# Designing a minibinder against a Hymenobacter PorT family protein

A tyrosine on a short helix, with leucines and a methionine close by, is the landmark of this site on a PorT family protein from Hymenobacter. The starting design, a 71-residue minibinder, lays its strands against that helix and reaches neighboring loops and strands.

Target sequence: MKKITLLFLGLLAAELGYAQTTEVSLHLTSGLSNFRGKNATETTAIMVPDNEAVPPYKYLYTLMDVPYAADPFGKKLGVSYGAAAQVQHVTARHLVFGAQGGYEVLRSRTPIFVVFDKHDFGLSAKGHATLANSFINLHPFVGYRLTRGPLDYDLTVGPEIGLLQRSHETAEATLTDFKDAAYTTDLERSQRKVDVRARLNATVYYHRLGFSLGYSLGLSKYRPDYASSSEQLYSQVFRTGISYRIGV

Starting binder sequence: MEKEIDIKLNDEDLKGKAKLDGDNIILKLYSDDGDVELKLVKDPGYSMYDKDDNSYPLPKKNFEKIKKAAE

Structure prediction before any mutation:
């Protein structure tokens, strides 16, 4: 037992001693993000608080006192962007492992078809609600590198933990019957502080420059269970990016 | 422990009972059609929930005003 353990540790140490490169890189990303699941929304409304409403709605509107999107967690893709730093190690057997950390704004959209104002009458409208969630992301990964001539092809996978810094809703809609009548929202939203994702990346490097495609699949429920025990609302992110490997 | 509250917010009188539950507030507002119960939460962000678990945004200033009245 001890001799087998020492042999295994020796093989691992030889593999680490065969590590050919350590690579540090800077990444700029752009992408498309949305929500998925049963509770992700295809369309929504702007709700205008009505101080003339009867109880219990009078008290709800008094407490919230700002216009808001009824459901800002939309299925429509929004443009997302971020920046990150990465360290990775490539072994003699072409294994890649490392971690990426960065800051990213994930945006999603929900089309607006109606505004409910102070009389609770639906007024036909056209526009979008945008939810912008700012995250610090931590992404450890493992993968494989295939080298062909001047090109390195990396396929990597790992967990991703997003730490929510800010959730910001903006919306704009105009009434179809009154082209000069516009409604807006601008507020901070609440949601789960930690978003757990599975992330897959494919990267091609030419010398220092890299181009990547990525996908993150949200695995944690986006809103707390005490709000709705059956809620199925998960993040989804499609990424493309450019990177620069330092000292390659 | 529940505490009677009588505060003015946005030109409306809010009368009822408030109970602190950790960082959260259980709010029961008096109404002619029966009391309205709301759960006000701070984490993961300021929001309120009705008895049917519908979620509504809640400005921080309004949460803190109710929390101060309930302390």
């Amino acid at each position: 037992m001890k001799k087998i353990t020492l042999l295994f540790l020796g093989l691992l140490a030889a593999e680490l001693g065969y590590a050919q490169t350590t690579e540090v890189s800077l990444h700029l990303t752009s992408g498309l993000s949305n929500f998925r699941g049963k509770n992700a929304t295809e369309t929504t409304a702007i709700m205008v608080p009505d101080n003339e409403a009867v109880p219990p709605y009078k008290y709800l509107y008094t407490l919230m006192d700002v216009p808001y999107a009824a459901d800002p967690f939309g299925k429509k893709l929004g443009v997302s962007y971020g920046a990150a730093a990465q360290v990775q190690h490539v072994t003699a057997r072409h294994l890649v492992f490392g971690a990426q950390g960065g800051y990213e704004v994930l945006r999603s959209r929900t089309p607006i078809f109606v505004v409910f104002d102070k009389h609770d009458f639906g007024l036909s409208a056209k526009g979008h609600a945008t939810l912008a969630n700012s995250f610090i992301n931590l992404h450890p990964f493992v993968g494989y590198r295939l080298t062909r001539g001047p090109l390195d092809y990396d396929l990597t996978v790992g967990p991703e933990i997003g730490l929510l810094q800010r959730s910001h809703e903006t919306a704009e809609a105009t009434l179809t019957d009154f082209k000069d009548a516009a409604y807006t929202t601008d507020l901070e939203r609440s949601q789960r502080k930690v978003d757990v994702r599975a992330r897959l990346n494919a990267t091609v490097y030419y010398h220092r420059l890299g181009f990547s495609l990525g996908y993150s699949l949200g695995l944690s429920k986006y809103r707390p269970d005490y709000a709705s025990s059956s809620e199925q609302l998960y993040s989804q992110v499609f990424r493309t990016g450019i990177s620069y490997r330092i000292g390659v | 422990m529940e505490k009677e509250i009588d505060i003015k917010l946005n030109d409306e009188d809010l009368k009822g009972k408030a109970k602190l539950d950790g960082d959260n507030i259980i709010l029961k507002l008096y109404s002619d059609d029966g009391d309205v119960e709301l759960k006000l939460v701070k984490d993961p962000g300021y929001s309120m929930y009705d008895k049917d678990d519908n979620s509504y945004p809640l400005p921080k200033k309004n949460f803190e005003k109710i929390k101060k009245a309930a302390e």

All structures and outcomes here come from computational prediction rather than measurement, so real binding may differ. Each mutant is made from, and compared with, the parent sequence, meaning the best design up to that point. Substitutions are always in the binder.

## 1. Leu29Phe, Leu38Thr, Asp53Gly

Strand residues Leu29 and Leu38 rest on the target helix at Tyr59 and Leu60, respectively, while Asp53 only grazes target Ala227. The mutant ranks lower and is dropped. It has no reliable binding pose; enlarging one leucine while shrinking the other may spoil the fit to the helix.

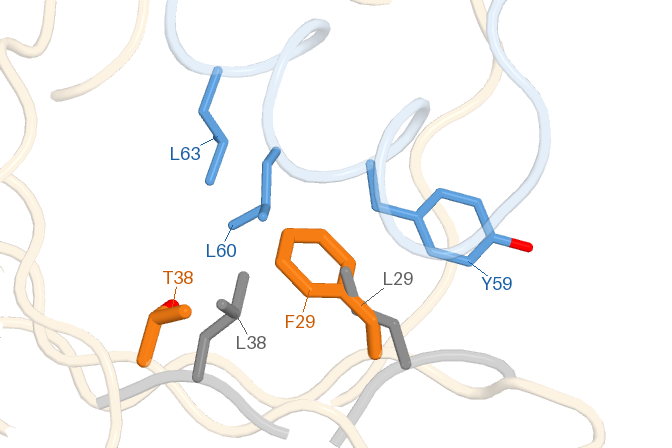
Leu29Phe and Leu38Thr near target Tyr59, Leu60 and Leu63, with old side chains gray, new ones orange and target residues blue. Throughout, dashed lines are the polar contacts of just the one model drawn; the text counts only contacts that most of the models share.

## 2. Asn10Lys, Asp43Asn, Pro44Asp

All three positions lie in loops. Asn10 hydrogen-bonds to target Asp65 and the Thr62 backbone, Asp43 makes a backbone hydrogen bond with target Tyr226, and Pro44 lies against target Gln191, Arg192 and Pro224.

The result is a predicted gain, and this mutant becomes the parent sequence. Lys10 forms a salt bridge with target Asp65, as does binder Lys61, while binder Asn62 loses its hydrogen bond there. Asn43 has no lasting contact, and Asp44 touches target Lys193. Better charge pairing is a plausible cause, though no substitution can be credited alone.

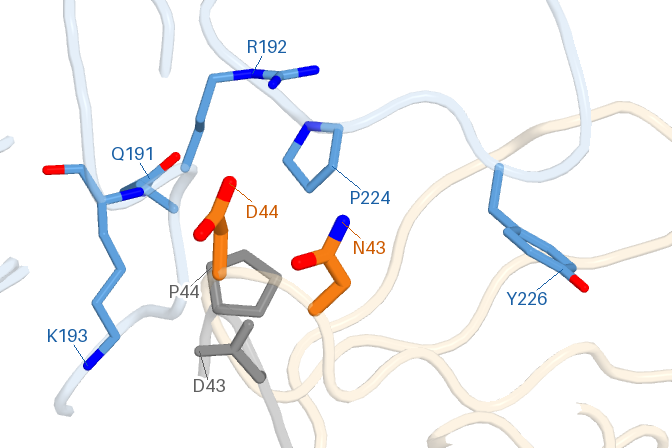
Pro44Asp and Asp43Asn with target Gln191, Arg192, Lys193, Pro224 and Tyr226.

## 3. Gly45Gln, Lys61Tyr, Asn62His

Loop residue Gly45 brushes target Ser190. On the binder's helix, Lys61 pairs with target Asp65 and Asn62 hydrogen-bonds to the backbone of target Leu63. The mutant ranks much lower and is set aside. Its placement is uncertain, and giving up the Lys61 salt bridge may contribute.

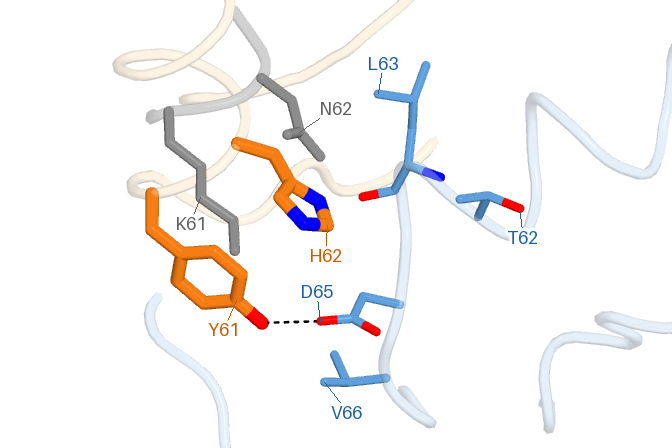
Asn62His and Lys61Tyr beside target Thr62, Leu63, Asp65 and Val66.

## 4. Leu9Ile, Leu38Arg, Ser55Met

Among these strand residues, Leu9 contacts target Thr62 and Leu63, Leu38 contacts target Leu60, and Ser55 has no consistent partner. A large predicted loss leaves the parent sequence in place. No dependable pose emerges, perhaps because a charged arginine is a poor neighbor for target Leu60.

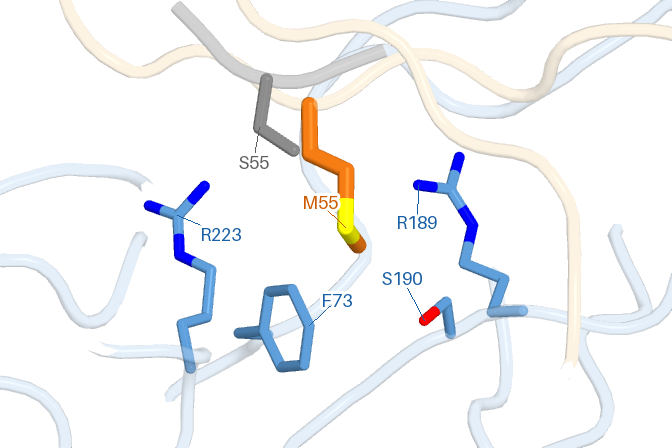
Ser55Met with target Phe73, Arg189, Ser190 and Arg223.

## 5. Gly45Gln

Here the only change is to the loop glycine that skims target Ser190. It is predicted to destabilize the complex and is not kept. The pose is unresolved, so contacts offer no explanation; in this sequence, the loop may depend on glycine's flexibility.

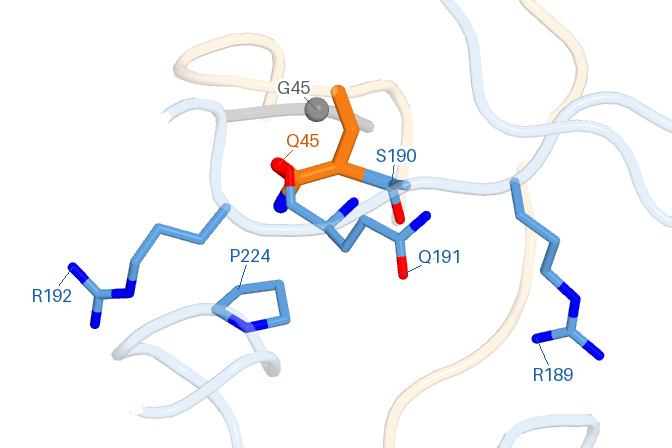
Gly45Gln near target Arg189, Ser190, Gln191, Arg192 and Pro224.

## 6. Leu38Ser, Asp44Ala, Leu58Asp

Leu38 and loop residue Leu58 cover target Leu60 and Leu63, respectively, and Asp44 touches target Lys193. The mutant is expected to reduce affinity sharply and is discarded. It cannot be placed with confidence, probably because two polar side chains now face a hydrophobic surface.

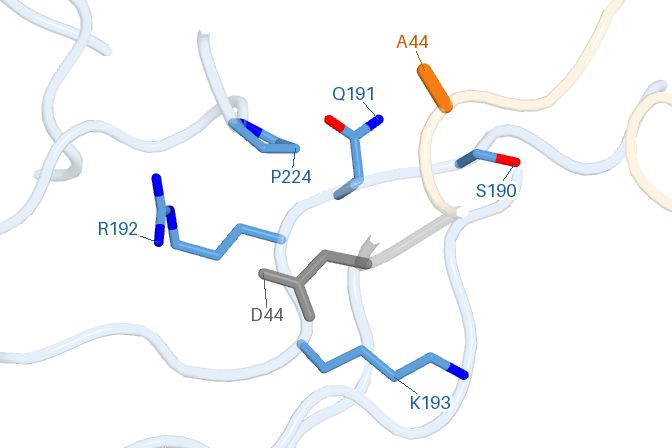
Asp44Ala, overlaid on the parent's pose, with target Ser190, Gln191, Arg192, Lys193 and Pro224.

## 7. Gly45Gln, Pro57Met, Asn62His

Gly45 barely reaches target Ser190, strand residue Pro57 sits against target Met64, Tyr68 and Leu187, and Asn62 bonds to the backbone of target Leu63. Together the substitutions bring a large predicted gain, and all pass into the new parent sequence.

Gln45 lies against target Phe73 and hydrogen-bonds to Gln191 and the Tyr222 backbone. Met57 stays on target Tyr68 and Leu187 and adds a backbone hydrogen bond with Tyr68. His62 keeps the old hydrogen bond while also nestling against target Leu63 and Asp65. Binder Tyr46 gains contact with target Ser190, although Asp44 leaves target Lys193.

Gly45Gln ranks lower alone, so its effect seems to depend on its companions. Replacing proline frees a backbone NH and relaxes the chain, which may let these contacts form together.

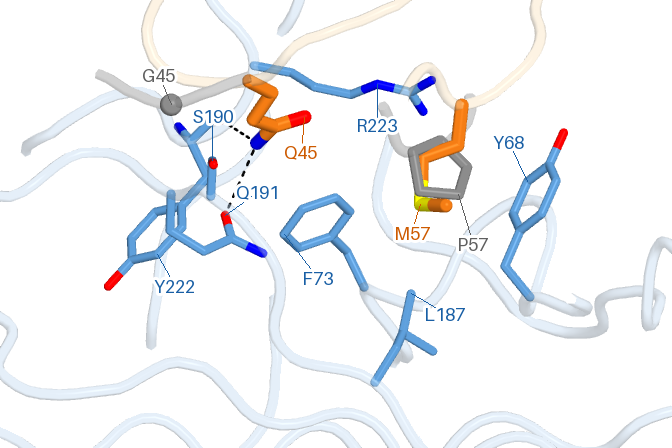
Pro57Met and Gly45Gln among target Tyr68, Phe73, Leu187, Gln191 and Tyr222.

## 8. Glu12Tyr, Asp33Glu, Asn43Ala

Strand residue Glu12 forms a salt bridge with target Lys58 and touches Thr62. In the loops, Asp33 lightly meets target Pro55 and Pro56, and Asn43 grazes target Pro224. This mutant ranks far lower and goes no further. With no trustworthy pose to inspect, removal of the salt bridge is the leading suspect.

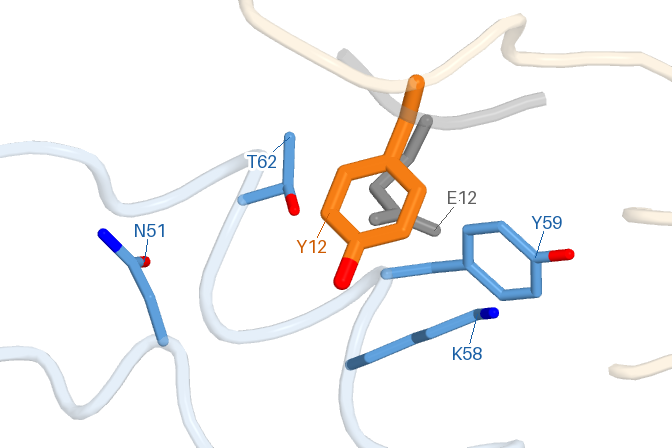
Glu12Tyr facing target Asn51, Lys58, Tyr59 and Thr62.

## 9. Asp33Arg

Asp33 sits at the edge of the interface, hardly touching target Pro55 and Pro56. The substitution is expected to enhance affinity and joins the parent sequence. Arg33 reaches target Val54, and further contacts appear: binder Ser31 with target Pro55, Leu38 with target Leu60, and Lys10 with target Asp65. Arginine's length and flat tip may help seat this edge of the binder.

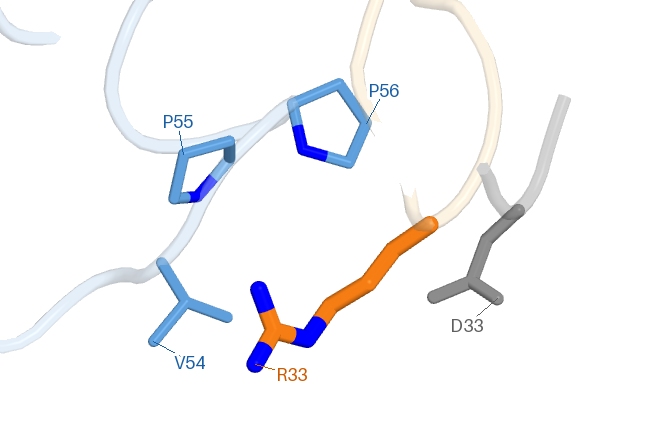
Asp33Arg next to target Val54, Pro55 and Pro56.

## 10. Arg33Lys

Lysine keeps the positive charge of Arg33, which rests on target Val54. The mutant is predicted to destabilize the complex substantially, so arginine stays. Lys33 only brushes target Pro55, and binder Asp44 loses a salt bridge it has with target Arg192 in the parent, though Asn43 gains contact with target Pro224. Charge alone appears insufficient; arginine's broader guanidinium group may be what suits this spot.

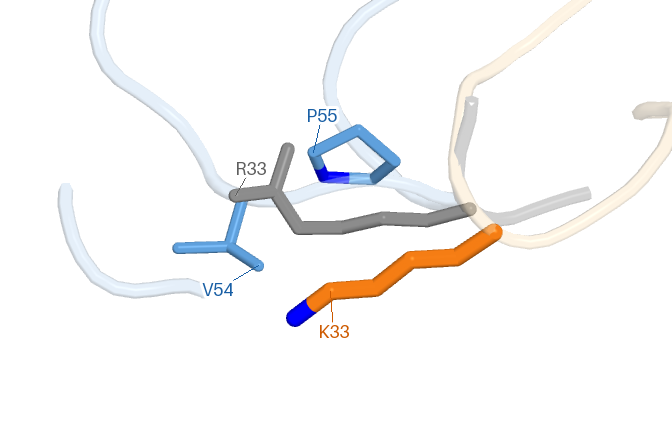
Arg33Lys by target Val54 and Pro55, with the old binder overlaid on the new pose.

## 11. Glu12Arg, Leu38Phe, Lys60Asp

Glu12 pairs with target Lys58 and touches Thr62, Leu38 meets target Leu60, and helix residue Lys60 is marginally in contact with target Ser190. The predicted loss is large, and none is retained. The pose is unreliable; arginine could repel target Lys58, and phenylalanine could crowd target Leu60.

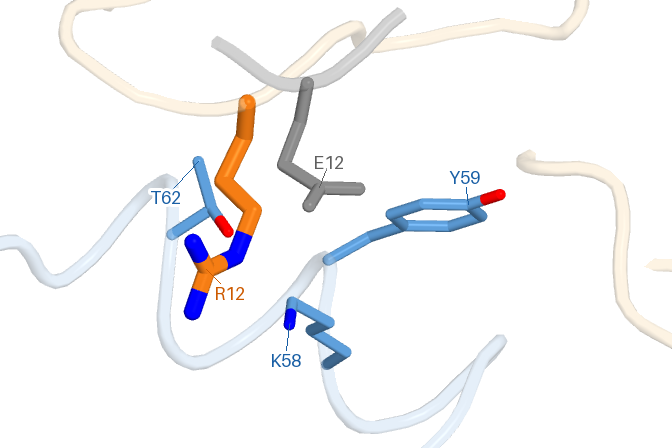
Glu12Arg, overlaid on the parent's pose, near target Lys58, Tyr59 and Thr62.

## 12. Leu27Ala

Leu27, on a binder strand, makes only a glancing contact with target Leu63. The mutant ranks far below the parent sequence, which is kept. No clear pose is found, and so faint a contact hardly explains the drop. Leu27 may instead support the binder's fold or the side chains that meet the target helix.

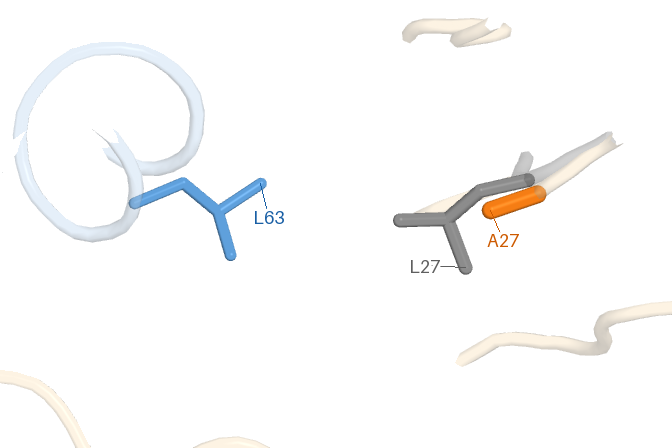
Leu27Ala, overlaid on the parent's pose, with target Leu63.

## 13. Asn43His, Leu58Tyr, Pro59Val

These loop residues touch the target at Asp225, Leu63 and Met64, in that order. The combination is expected to reduce affinity greatly and is abandoned. Its binding mode is undefined. A bulkier residue at 58 and the loss of proline's rigidity at 59 may distort the loop that covers the end of the target helix.

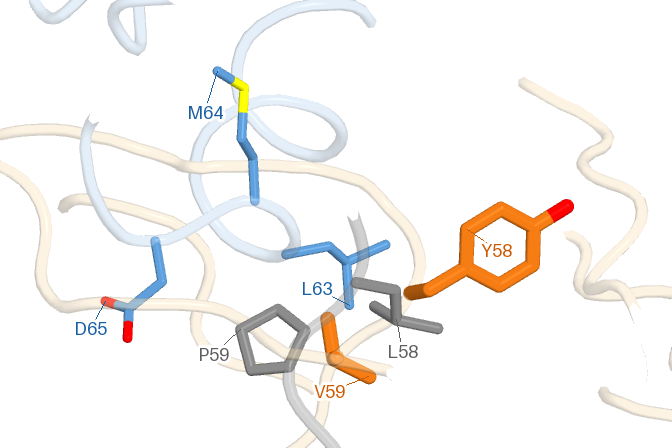
Leu58Tyr and Pro59Val, overlaid on the parent's pose, beside target Leu63, Met64 and Asp65.

## 14. Asp13Asn

Strand residue Asp13 scarcely touches target Tyr59. The ranking is essentially unchanged, and the parent sequence keeps aspartate. Asn13 makes the same faint contact, suggesting that this charge matters little to the interface.

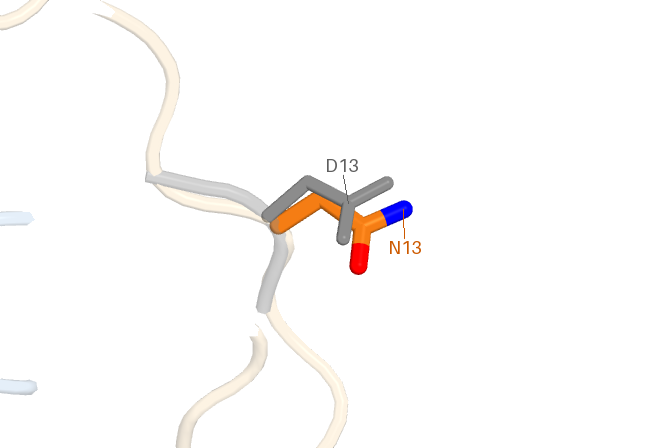
Asp13Asn, with no target residue near enough to be drawn.

## 15. Val36Ile, Tyr56Asp, Leu58Ile

Strand residues Val36 and Tyr56 lie on target Pro56 and Leu60, respectively, and Leu58 lies on target Leu63. A steep predicted loss rules the mutant out. It lacks a convincing pose. Trading an aromatic ring for a charge beside target Leu60 looks costly, though either isoleucine could also fit badly.

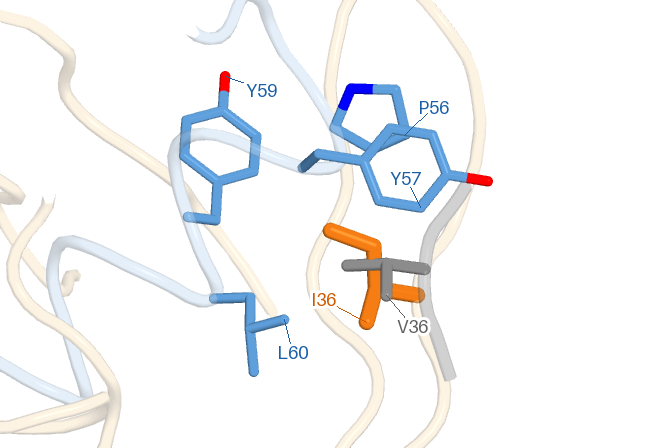
Val36Ile, overlaid on the parent's pose, with target Pro56, Tyr57, Tyr59 and Leu60.

## 16. Leu9Phe, Glu12Phe, Tyr30Thr

Leu9 contacts target Thr62 and Leu63, Glu12 holds the salt bridge to target Lys58, and strand residue Tyr30 just reaches target Tyr59. The mutant ranks much lower and is not adopted. Its position on the target is uncertain. Two new rings may crowd the helix, and the charge pair is again removed.

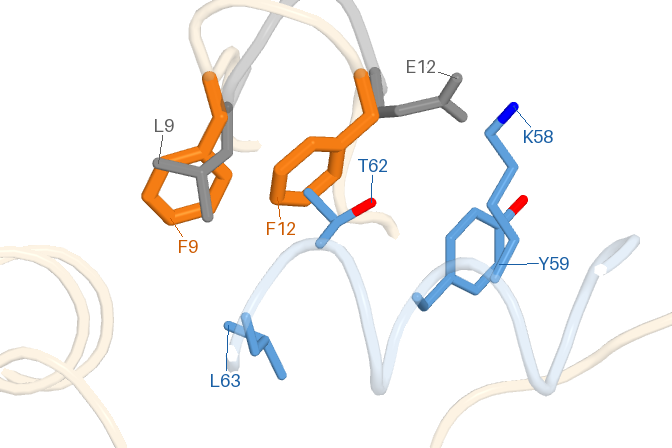
Glu12Phe and Leu9Phe, overlaid on the parent's pose, against target Lys58, Tyr59, Thr62 and Leu63.

## 17. Leu9Gln

Glutamine, similar in size but polar, replaces the leucine lying against target Thr62 and Leu63. This is predicted to destabilize the complex severely, and Leu9 remains. No firm pose results, but the single change suggests a need for nonpolar packing. Since the mutants carrying isoleucine or phenylalanine here also rank far lower, leucine's shape may matter too.

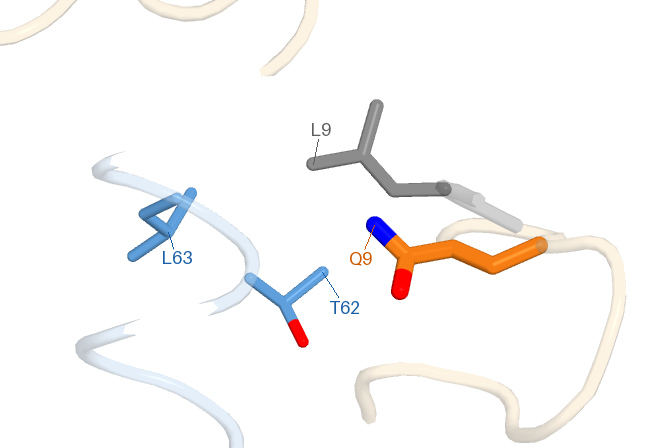
Leu9Gln, overlaid on the parent's pose, near target Thr62 and Leu63.

## 18. Ser31Thr, Asn43Asp, Gln45Gly

In the parent's loops, Ser31 touches target Pro55, Pro56 and Tyr59, Asn43 touches target Asp225, and Gln45 rests on target Phe73. The outcome is a large predicted loss, so the parent sequence stands.

Thr31 retains only target Tyr59, Asp43 grazes target Pro224, and Gly45 skims target Ser190 and Gln191. Binder Arg33 leaves target Val54, and Asp44 loses a backbone hydrogen bond with target Gln191. New contacts from binder Lys39 to target Tyr226 and Met57 to target Arg189 apparently cannot make up for loosening both loops.

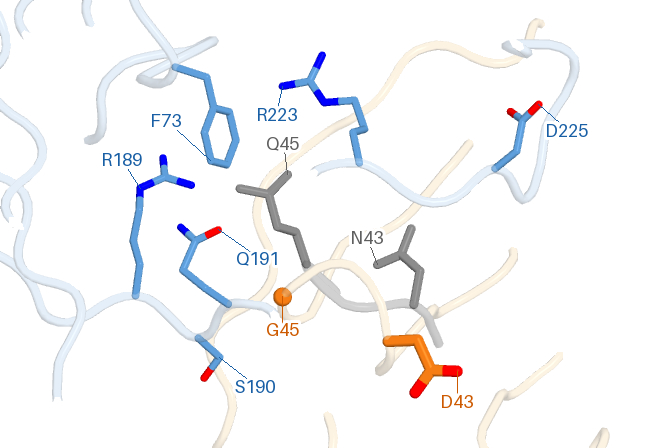
Gln45Gly and Asn43Asp with target Phe73, Ser190, Gln191, Arg223 and Asp225.

## The best design and what the predictions favor

Mutant 9 is the best overall, ranking far above the start with a confidently predicted interface. It carries Asn10Lys, Asp33Arg, Asp43Asn, Pro44Asp, Gly45Gln, Pro57Met and Asn62His.

Final binder sequence: MEKEIDIKLKDEDLKGKAKLDGDNIILKLYSDRGDVELKLVKNDQYSMYDKDDNSYMLPKKHFEKIKKAAE

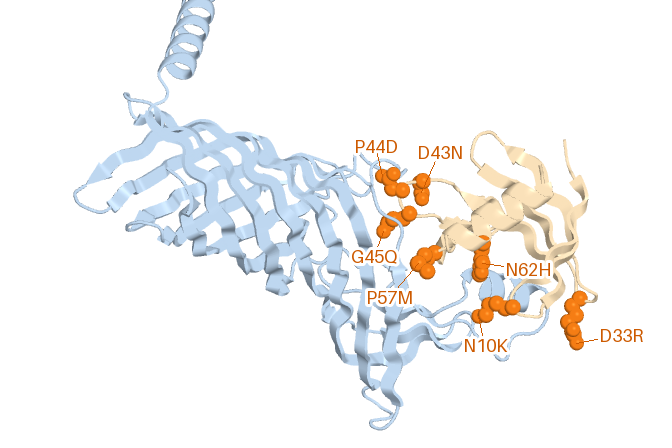
The final complex, with the target pale blue, the binder pale orange and side chains that differ from the start as orange spheres.

The predictions favor a close-fitting hydrophobic cover for target Tyr59, Leu60, Leu63 and Met64. The binder supplies it with leucines at 9, 14, 29, 38 and 58, plus Met48, Tyr56 and Pro59, and probably supports it with Leu27. Around this core they favor complementary charges: binder Glu12 for target Lys58, Lys10 and Lys61 for target Asp65, and Asp44 for target Arg192.

At the rim, binder position 33 favors arginine over aspartate or lysine against target Val54. Gln45, Met57 and His62 are favored as a set, meeting target Phe73, Tyr68 and Leu63, respectively.

The changes to avoid are polar or charged residues in the hydrophobic cover, resizing or rebranching its leucines, and removing the salt bridges. Single substitutions support this at Leu9 and the neighboring Leu27; elsewhere the advice is inferred from combined changes.